# Design review of a minibinder against FliT

The target was the flagellar protein FliT from Bacillaceae, possibly a single domain of it: MSKIKSLFLATKTLADHLSRELPKGLDERDEYIIAVEDYLQSRDRLLKEILREKPSFSETERKLGMEVLGMNKKIEEQMEKIQSAISADIRALKKKRKTGQRYENPYEAQPLMVCFSIAKNR

The starting design was an 84-residue minibinder: DDDDDDEDEEDKRRKIWLGFRYLLNMNEDNEDAVDFLLEEIEGIFDDEEQLMARFIKYDLKIRQRRKKLKKEFAKLKEIFGIED

Backbone model:
């Protein structure tokens, strides 16, 4: 199977996955996002191979490439929608905490490693 | 006479949370650092803080992947000669 055909199939798998609505359950949402990361990683490997080899493309392969670009544009739109949904959840949770101030000002934590090692040495 | 014990403990958690958020923002482009930081907090904070941290985790991971996707789109255009 040519690397362009493999890229097309990997891109279609990612697009099909992203066409599903972001789950509301936390564990299902974790699985959904992990799958997105895995599909992107697989696609990135294929892209790196193609860039390294710099093959000449047949007309069929160029048509597949155009299909990949079309799907990739749709994938970008779907990823934006997912991030907007997550941002809305964050906003809703902040509103539930009333004045919404408690843990949301990272500037005050700039000094050093406020981190106090997150942890331990206390 | 330690009426402030609860407030001191809550101040400590608030500062730890703010420090955690700061480190995430400073390291958002370093996937290994982000993964490490997100793993370190999952057992530390109360239920509302854990839920918020999970949503922030999702937001950061999706943001990272969108940046990567943008780079890949530019590479795809170059590969197929779309940007003449």
């Amino acid at each position: 199977m040519s690397k362009i055909k493999s890229l097309f199939l990997a891109t279609k798998t990612l697009a099909d996955h992203l066409s599903r609505e972001l789950p509301k359950g936390l564990d299902e949402r974790d699985e959904y996002i992990i799958a997105v990361e895995d599909y992107l990683q697989s696609r990135d490997r294929l892209l790196k191979e193609i860039l390294r080899e710099k093959p000449s493309f047949s007309e069929t392969e160029r048509k597949l490439g155009m299909e990949v670009l079309g799907m990739n544009k749709k994938i970008e739109e779907q990823m934006e929608k997912i991030q907007s949904a997550i941002s809305a959840d964050i906003r809703a949770l902040k509103k539930k905490r009333k004045t919404g101030q408690r843990y949301e000002n990272p500037y005050e934590a700039q000094p050093l490693m406020v981190c106090f090692s997150i942890a331990k040495n206390r | 006479d330690d009426d402030d014990d609860d407030e001191d403990e809550e101040d400590k958690r608030r500062k730890i949370w703010l420090g955690f958020r700061y480190l995430l923002n400073m390291n958002e482009d370093n996937e290994d650092a982000v993964d490490f930081l997100l793993e370190e907090i999952e057992g530390i904070f109360d239920d509302e803080e854990q839920l918020m941290a999970r949503f922030i985790k999702y937001d950061l991971k999706i943001r990272q992947r969108r940046k990567k996707l943008k780079k890949e789109f530019a590479k795809l255009k170059e590969i197929f000669g779309i940007e003449d």

All structures and effects on binding described here were inferred by computation, and none was measured.

Trial 1. Leu51Ala and Leu69Met in the binder left the modelled interface about as good as before. Alanine largely withdrew from target Leu26 and Leu93, while methionine kept the contacts with target Ile75 and Glu76 and added Asn72 and Met79. A loss of packing at one site may have offset a gain at the other. The starting design remained the running best.

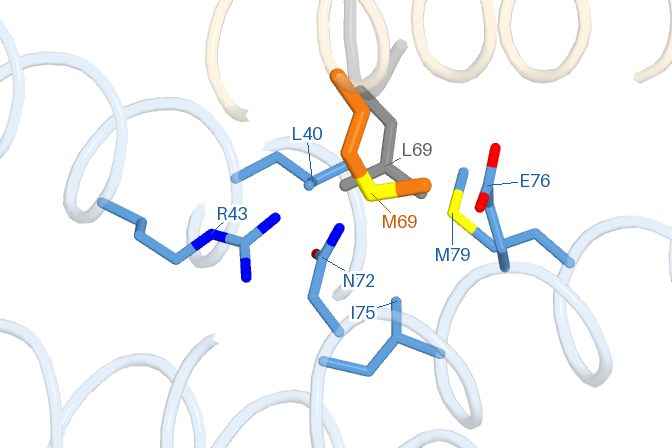
Leu69Met is shown with the old side chain in gray, the new one in orange and target residues, including Asn72, Ile75, Glu76 and Met79, in blue. Here and below, any dashes link polar atoms that lie close in one sampled model; the text counts only contacts that most of the models share.

Trial 2. Asp59Leu and Phe80Leu were together favored by the calculation. Binder position 59 exchanged a hydrogen bond to target Gln83 for packing against Gln83 and Ile90, a partly nonpolar surface that may suit leucine better than a carboxylate. Binder Leu80 stayed against target Phe57 and Gly65 but no longer reached Ile4 or Leu69. The binder also shifted, and neither substitution could be credited alone. Both entered the running best.

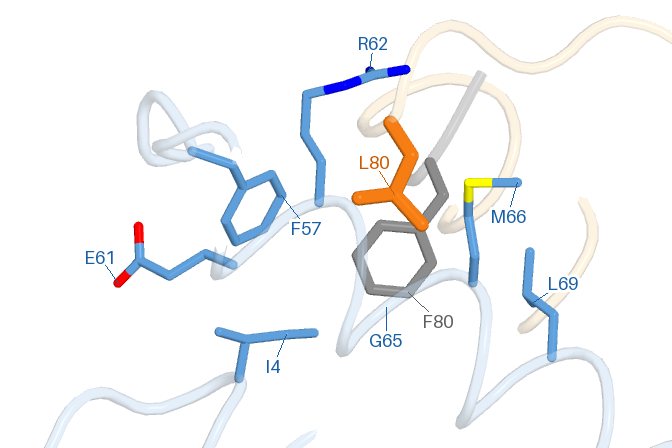
Phe80Leu is shown among target Ile4, Phe57, Arg62, Gly65 and Leu69.

Trial 3. Glu49Arg and Leu59Met were predicted to destabilize the complex severely. Binder Glu49 had formed a salt bridge with target Arg97, whereas arginine, carrying the same charge as that partner, found no lasting contact. Methionine lay against target Ile86 instead of Gln83 and Ile90, and the binder moved. The broken charge pair was a plausible contributor, and neither substitution was kept.

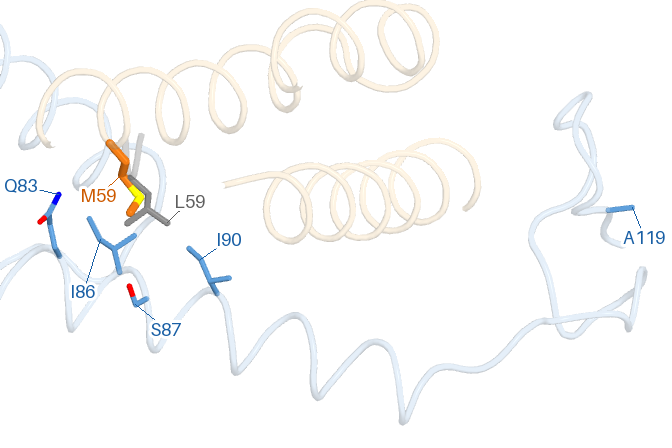
Leu59Met is shown near target Gln83, Ile86, Ser87 and Ile90.

Trial 4. With Leu18Arg and Arg65Phe, the modelled interface improved. Binder Arg65 had rested only on target Leu40, but phenylalanine contacted Ile33, Val36, Glu37, Leu40 and Met79 as the binder settled into a new position. Binder position 18 lost its contact with target Pro111. An aromatic ring covering a largely hydrophobic patch was the likelier source of the gain, although it was not tested alone. The pair was carried forward.

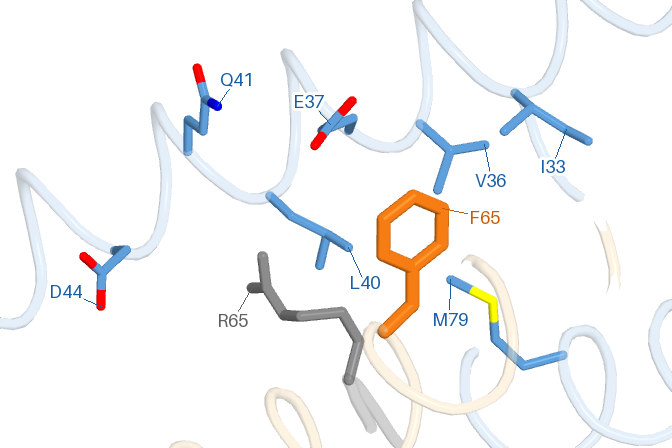
Arg65Phe is shown with target Ile33, Val36, Glu37, Leu40 and Met79.

Trial 5. Phe20Tyr and Lys70Arg were disfavored by the calculation. Binder position 20 made no persistent target contact with either side chain. Binder Arg70 gained a salt bridge to target Glu76 that lysine had lacked, and binder Arg66 gained one to target Glu80. These contacts did not explain the decline, and the running best was unchanged.

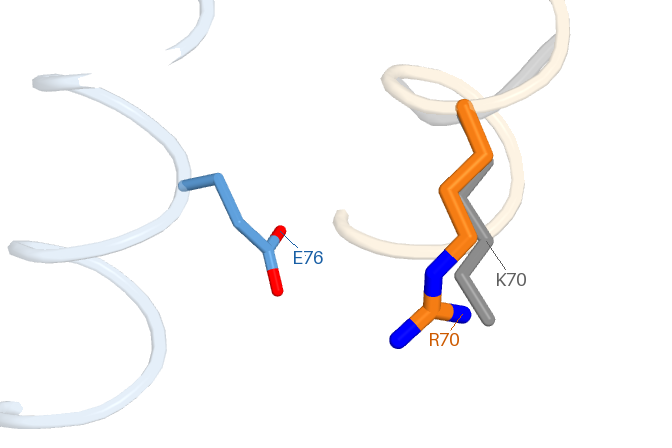
Lys70Arg is shown beside target Glu76.

Trial 6. Arg13Lys and Tyr58Asn were predicted to be tolerated, with no clear gain. Asparagine retained the tyrosine's hydrogen bond to target Asp30 and its packing on Ile33, but gave up the contacts with target Leu26, Arg29 and Ile86. Binder Arg13 had sat near the positive target Arg97, while lysine stayed clear. Relief of that repulsion may have balanced the smaller footprint. Neither substitution was adopted.

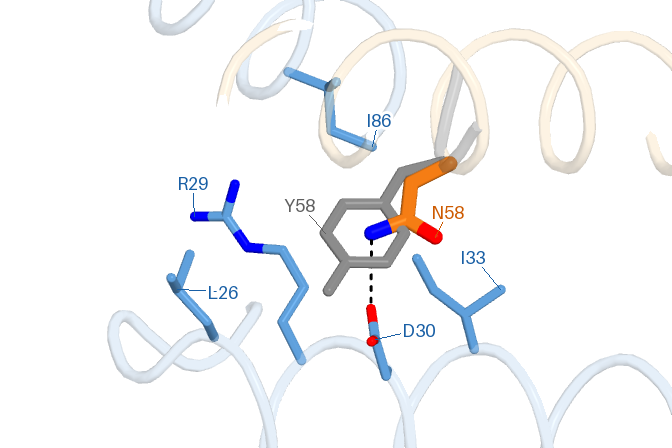
Tyr58Asn is shown with target Leu26, Arg29, Asp30, Ile33 and Ile86.

Trial 7. Leu59Asn, Lys68Asn and Lys75Phe made little difference to the calculation. Binder Asn59 kept the leucine's contact with target Gln83, reached Ile86 and hydrogen-bonded to Ser87, suggesting that a neutral polar group also suited this site. Binder position 68 had no regular partner before or after, and phenylalanine at 75 lay on target Leu51 as lysine had. The running best stood.

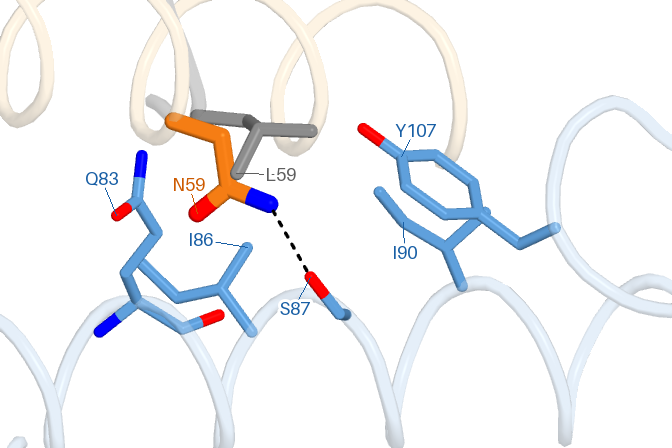
Leu59Asn is shown near target Gln83, Ile86, Ser87 and Ile90.

Trial 8. Arg63Leu and Lys75Asp were predicted to be about neutral. Binder position 63 only grazed target Gln83 with either side chain, and position 75 stayed against target Leu51 despite the reversal of charge. Neither position had been in a salt bridge with the target, which may be why their positive charges were dispensable. The substitutions were not retained.

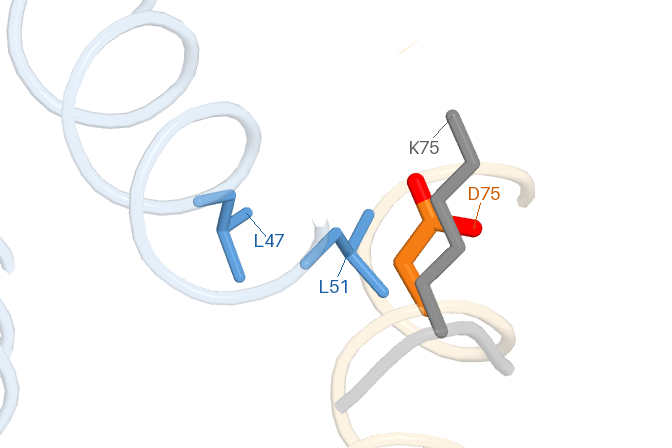
Lys75Asp is shown beside target Leu47 and Leu51.

Trial 9. After Arg21Glu and Glu49Pro, the modelled interface deteriorated. Binder position 21 lost target Cys115, and position 49 lost its salt bridge to target Arg97. The binder shifted, and its Asp46 and Glu48 also parted from target Arg97 and Lys96, respectively. Proline has neither a charge nor a backbone amide hydrogen, so it may have disturbed this acidic start of the binder's third helix. Both substitutions were dropped.

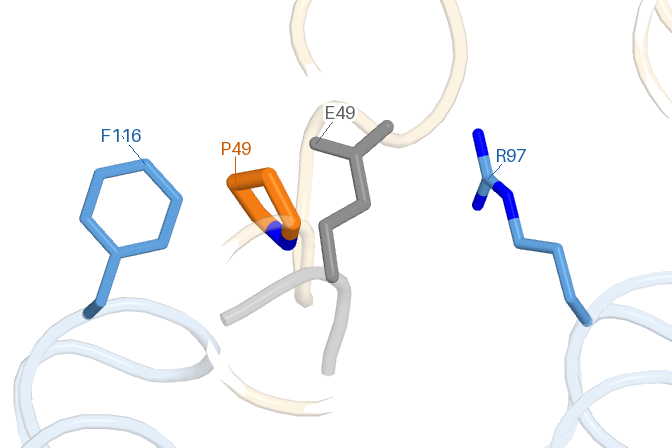
Glu49Pro is shown with target Arg97 and Phe116.

Trial 10. Arg54Phe, Arg66Gln and Phe73Gln were predicted to be advantageous. Binder Phe54 remained on target Leu26, while the salt bridge to target Asp30 passed to binder Lys57. Binder Gln66 kept target Met79 and the hydrogen bond to Gln83, but lost Glu76 and Glu80. Binder Gln73 preserved the packing on target Leu69 and Asn72 and added hydrogen bonds to the backbone of the former and to the latter. Satisfying polar groups that phenylalanine could only cover may have helped, though the three effects were not separated. All three joined the running best.

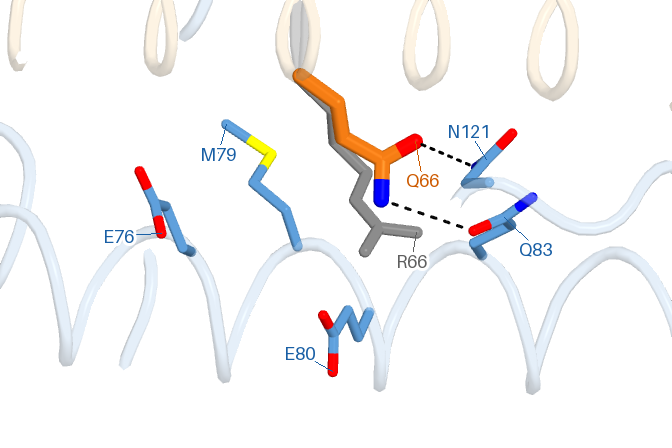
Arg66Gln is shown among target Glu76, Met79, Glu80 and Gln83.

Trial 11. Glu48Gln, Phe55Met and Leu80Phe were neither favored nor disfavored by the calculation. Glutamine gave up the salt bridges to target Lys96 and Arg97. Methionine kept target Ile90 but exchanged Asp89 and Leu93 for Arg29, and the restored phenylalanine reached target Ile4 in place of Leu69. The charge at binder position 48 therefore seemed nonessential in this combination. The running best stayed as it was.

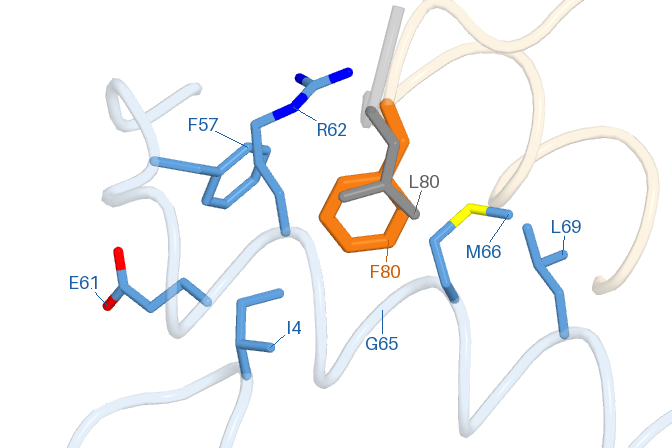
Leu80Phe is shown among target Ile4, Phe57, Arg62, Gly65 and Leu69.

Trial 12. Glu10Arg and Asp11Ala left the modelled interface essentially unchanged. Both positions lay in the binder's first helix and had no sustained contact with the target before or after, which probably explained why removing two negative charges mattered so little. They were not carried forward.

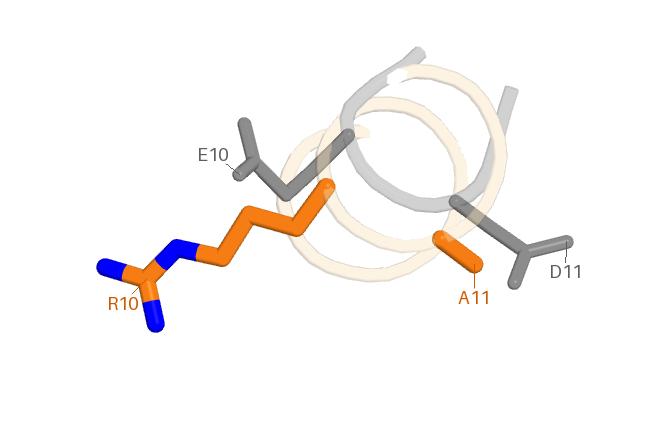
Glu10Arg and Asp11Ala are shown with no target residue near enough to be drawn.

Trial 13. Glu48Asp, Glu49Ala and Phe55Met were predicted to be damaging. The shorter aspartate still paired with target Lys96 but not Arg97, and alanine lost Arg97 as well. Methionine contacted target Arg29, Ile86, Asp89 and Ile90 in a shifted complex. Because Phe55Met had been part of a tolerated set in trial 11, the loss of both salt bridges to target Arg97 was the more plausible cause. None was kept.

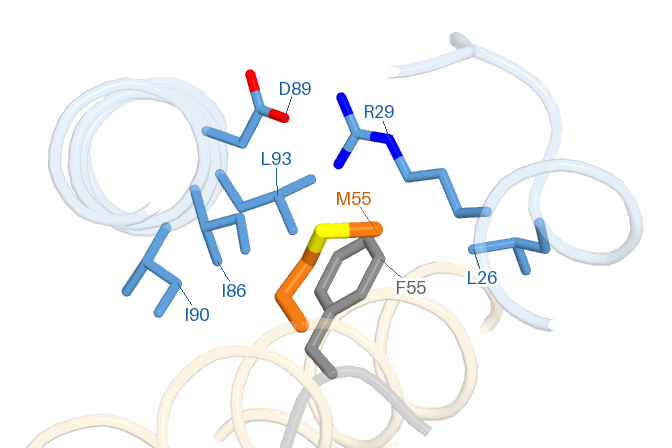
Phe55Met is shown with target Arg29, Ile86, Asp89, Ile90 and Leu93.

Trial 14. Asp46Ser, Phe55Arg and Tyr58Asn were predicted to be tolerated, without advantage. Serine lost the salt bridge to target Arg97, and asparagine lost the tyrosine's hydrogen bonds to target Leu26 and Asp30. Arginine kept the packing on target Ile90, paired with Asp89 and hydrogen-bonded to the Lys24 backbone, although it came close to the like-charged target Arg29. These gains and losses may have cancelled, and the running best was retained.

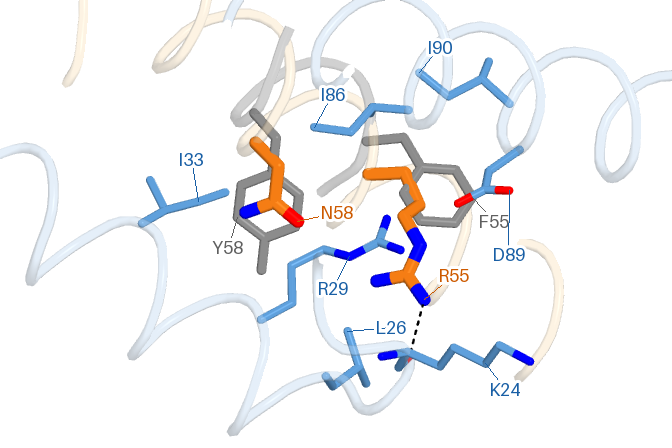
Phe55Arg and Tyr58Asn are shown near target Lys24, Arg29, Ile33, Ile86, Asp89 and Ile90.

Trial 15. With Glu49Met, Leu59Arg and Lys61Val, the modelled interface deteriorated sharply. Methionine still touched target Arg97 but could not pair with its charge. Valine lost the lysine's salt bridge to target Glu37 and scarcely reached Ile33, while arginine brought a charged side chain against the hydrophobic target Ile90. The binder moved, and its Leu69 lost target Leu40 and Met79. Several penalties probably accumulated, and the set was discarded.

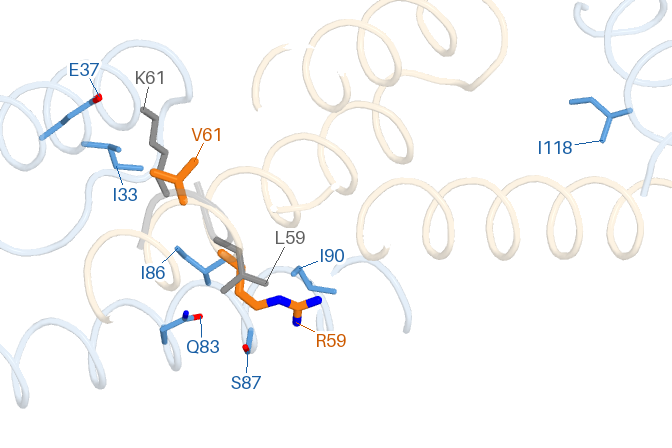
Leu59Arg and Lys61Val are shown with target Ile33, Glu37, Gln83 and Ile90.

Trial 16. Lys68His, Glu72Tyr and Lys75Trp were predicted to destabilize the complex. All three rings added packing: histidine on target Asp44, tyrosine on Leu7 and Arg43, and tryptophan on Leu47 and Leu51. However, the salt bridge from binder Glu72 to target Arg43 disappeared, and the binder shifted, losing two distant salt bridges to target Arg97. The extra bulk may have displaced the helix. The running best did not change.

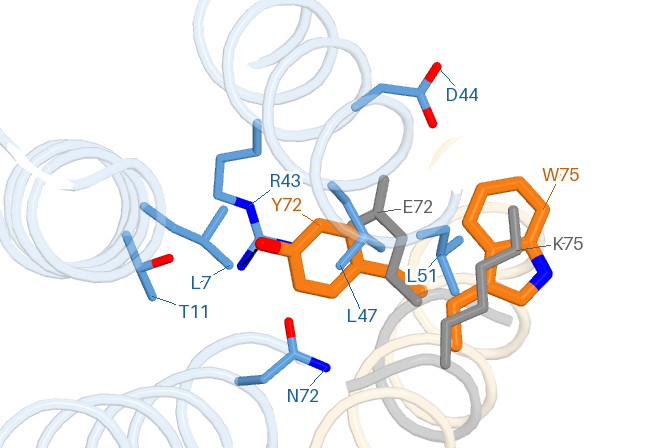
Glu72Tyr and Lys75Trp are shown among target Leu7, Arg43, Asp44, Leu47 and Leu51.

Trial 17. Phe65Tyr and Glu72Lys were disfavored by the calculation. Tyrosine kept all the phenylalanine's partners and added a hydrogen bond to target Glu37. Lysine removed the repulsion with target Asp44 but forfeited the salt bridge to Arg43. That loss, shared with trial 16, could have been responsible, as could the cost of placing a hydroxyl in a mostly nonpolar patch. Neither substitution was adopted.

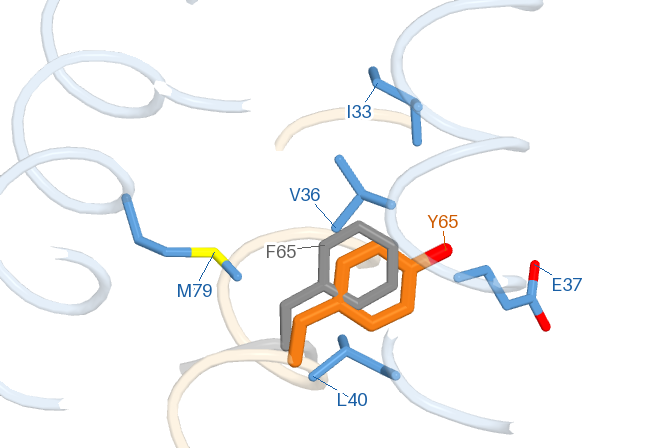
Phe65Tyr is shown with target Ile33, Val36, Glu37, Leu40 and Met79.

Trial 18. Tyr58Met, Arg63Glu and Lys68Leu were predicted to be damaging. Methionine stayed on target Arg29, Asp30 and Ile33 but lacked the tyrosine's hydrogen bonds. Binder position 63 remained marginal, and leucine at 68 only brushed target Leu40, where lysine had packed. Since the same hydrogen bonds had been lost without net harm in trial 14, the contacts gave no clear cause. The set was not kept.

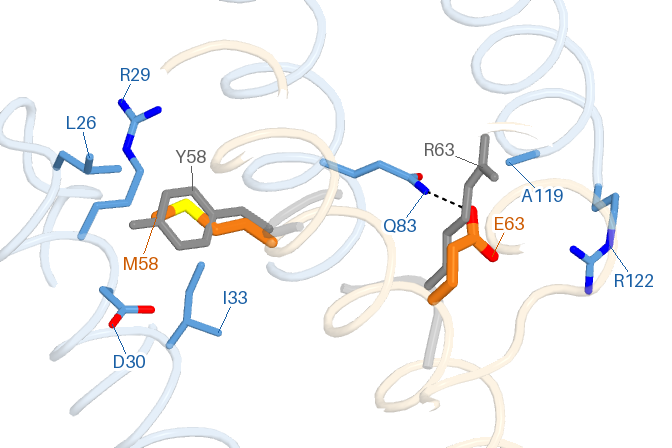
Tyr58Met and Arg63Glu are shown near target Leu26, Arg29, Asp30, Ile33 and Gln83.

Trial 19. Met52Glu and Tyr58Asn were predicted to destabilize the complex. Binder Met52 had covered target Ile90, Leu93 and Lys94, whereas glutamate kept only Leu93, and the binder shifted. Asparagine lay against target Arg29, Ile33 and Ile86 without the tyrosine's hydrogen bonds. Tyr58Asn had appeared in two tolerated combinations, so the charge placed on a hydrophobic surface by Met52Glu was the likelier liability. Both substitutions were dropped.

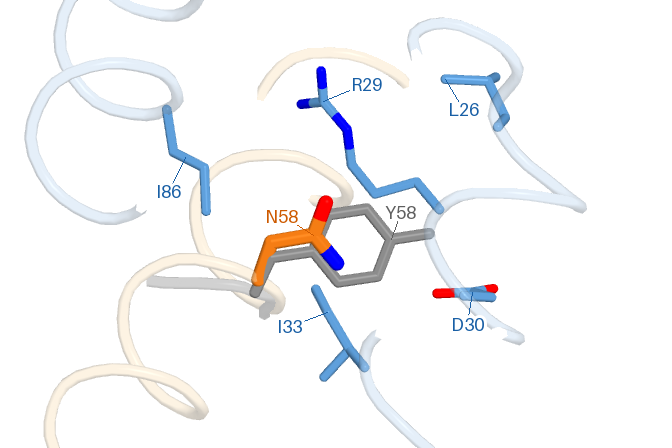
Tyr58Asn is shown beside target Leu26, Arg29, Asp30, Ile33 and Ile86.

The best design overall came from trial 10 and carried Leu18Arg, Arg54Phe, Asp59Leu, Arg65Phe, Arg66Gln, Phe73Gln and Phe80Leu. The calculation strongly favored it over the starting design, and its interface was predicted with confidence.

Its sequence was: DDDDDDEDEEDKRRKIWRGFRYLLNMNEDNEDAVDFLLEEIEGIFDDEEQLMAFFIKYLLKIRQFQKKLKKEQAKLKEILGIED

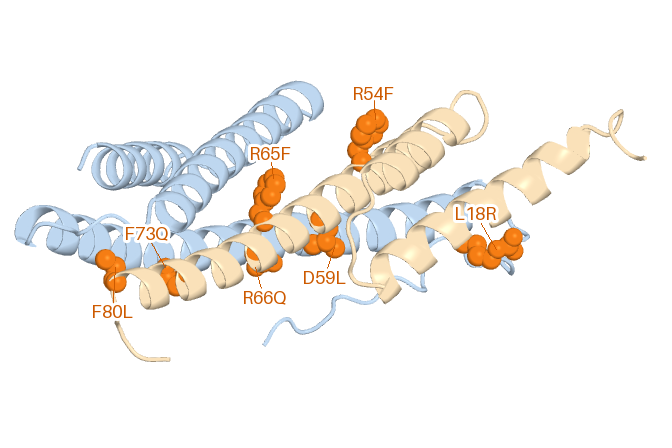
The whole final complex is shown with the target in pale blue, the binder in pale orange and the side chains that differ from the start as orange spheres.

Against FliT, the predictions favored one long binder helix with a hydrophobic face and matched charges alongside it. At its center, phenylalanine at binder position 65 covered target Ile33, Val36, Leu40 and Met79. Toward one end, binder Leu51, Met52, Phe54 and Phe55 lay on the surface formed by target Leu26, Ile90 and Leu93. At the other, binder Leu76, Ile79 and Leu80 occupied the region around target Phe57 and Leu69. Partly polar sites suited neutral side chains: leucine or asparagine at binder position 59, and hydrogen-bonding glutamines at 66 and 73. Because substitutions always came in groups, these individual preferences remained inferences.

Among the charges, the predictions most consistently favored binder Glu49 opposite target Arg97, as every trial that replaced it fared worse. The same held, on less evidence, for binder Glu72 opposite target Arg43 and binder Lys61 opposite target Glu37. Binder positions 10 and 11 appeared free to vary, and 55 and 58 accepted some quite different side chains. The calculation disfavored combinations that broke those three charge pairs, put glutamate at binder position 52 or arginine at 59, or crowded rings into 68, 72 and 75. An added salt bridge or hydrogen bond did not by itself signal stronger predicted binding.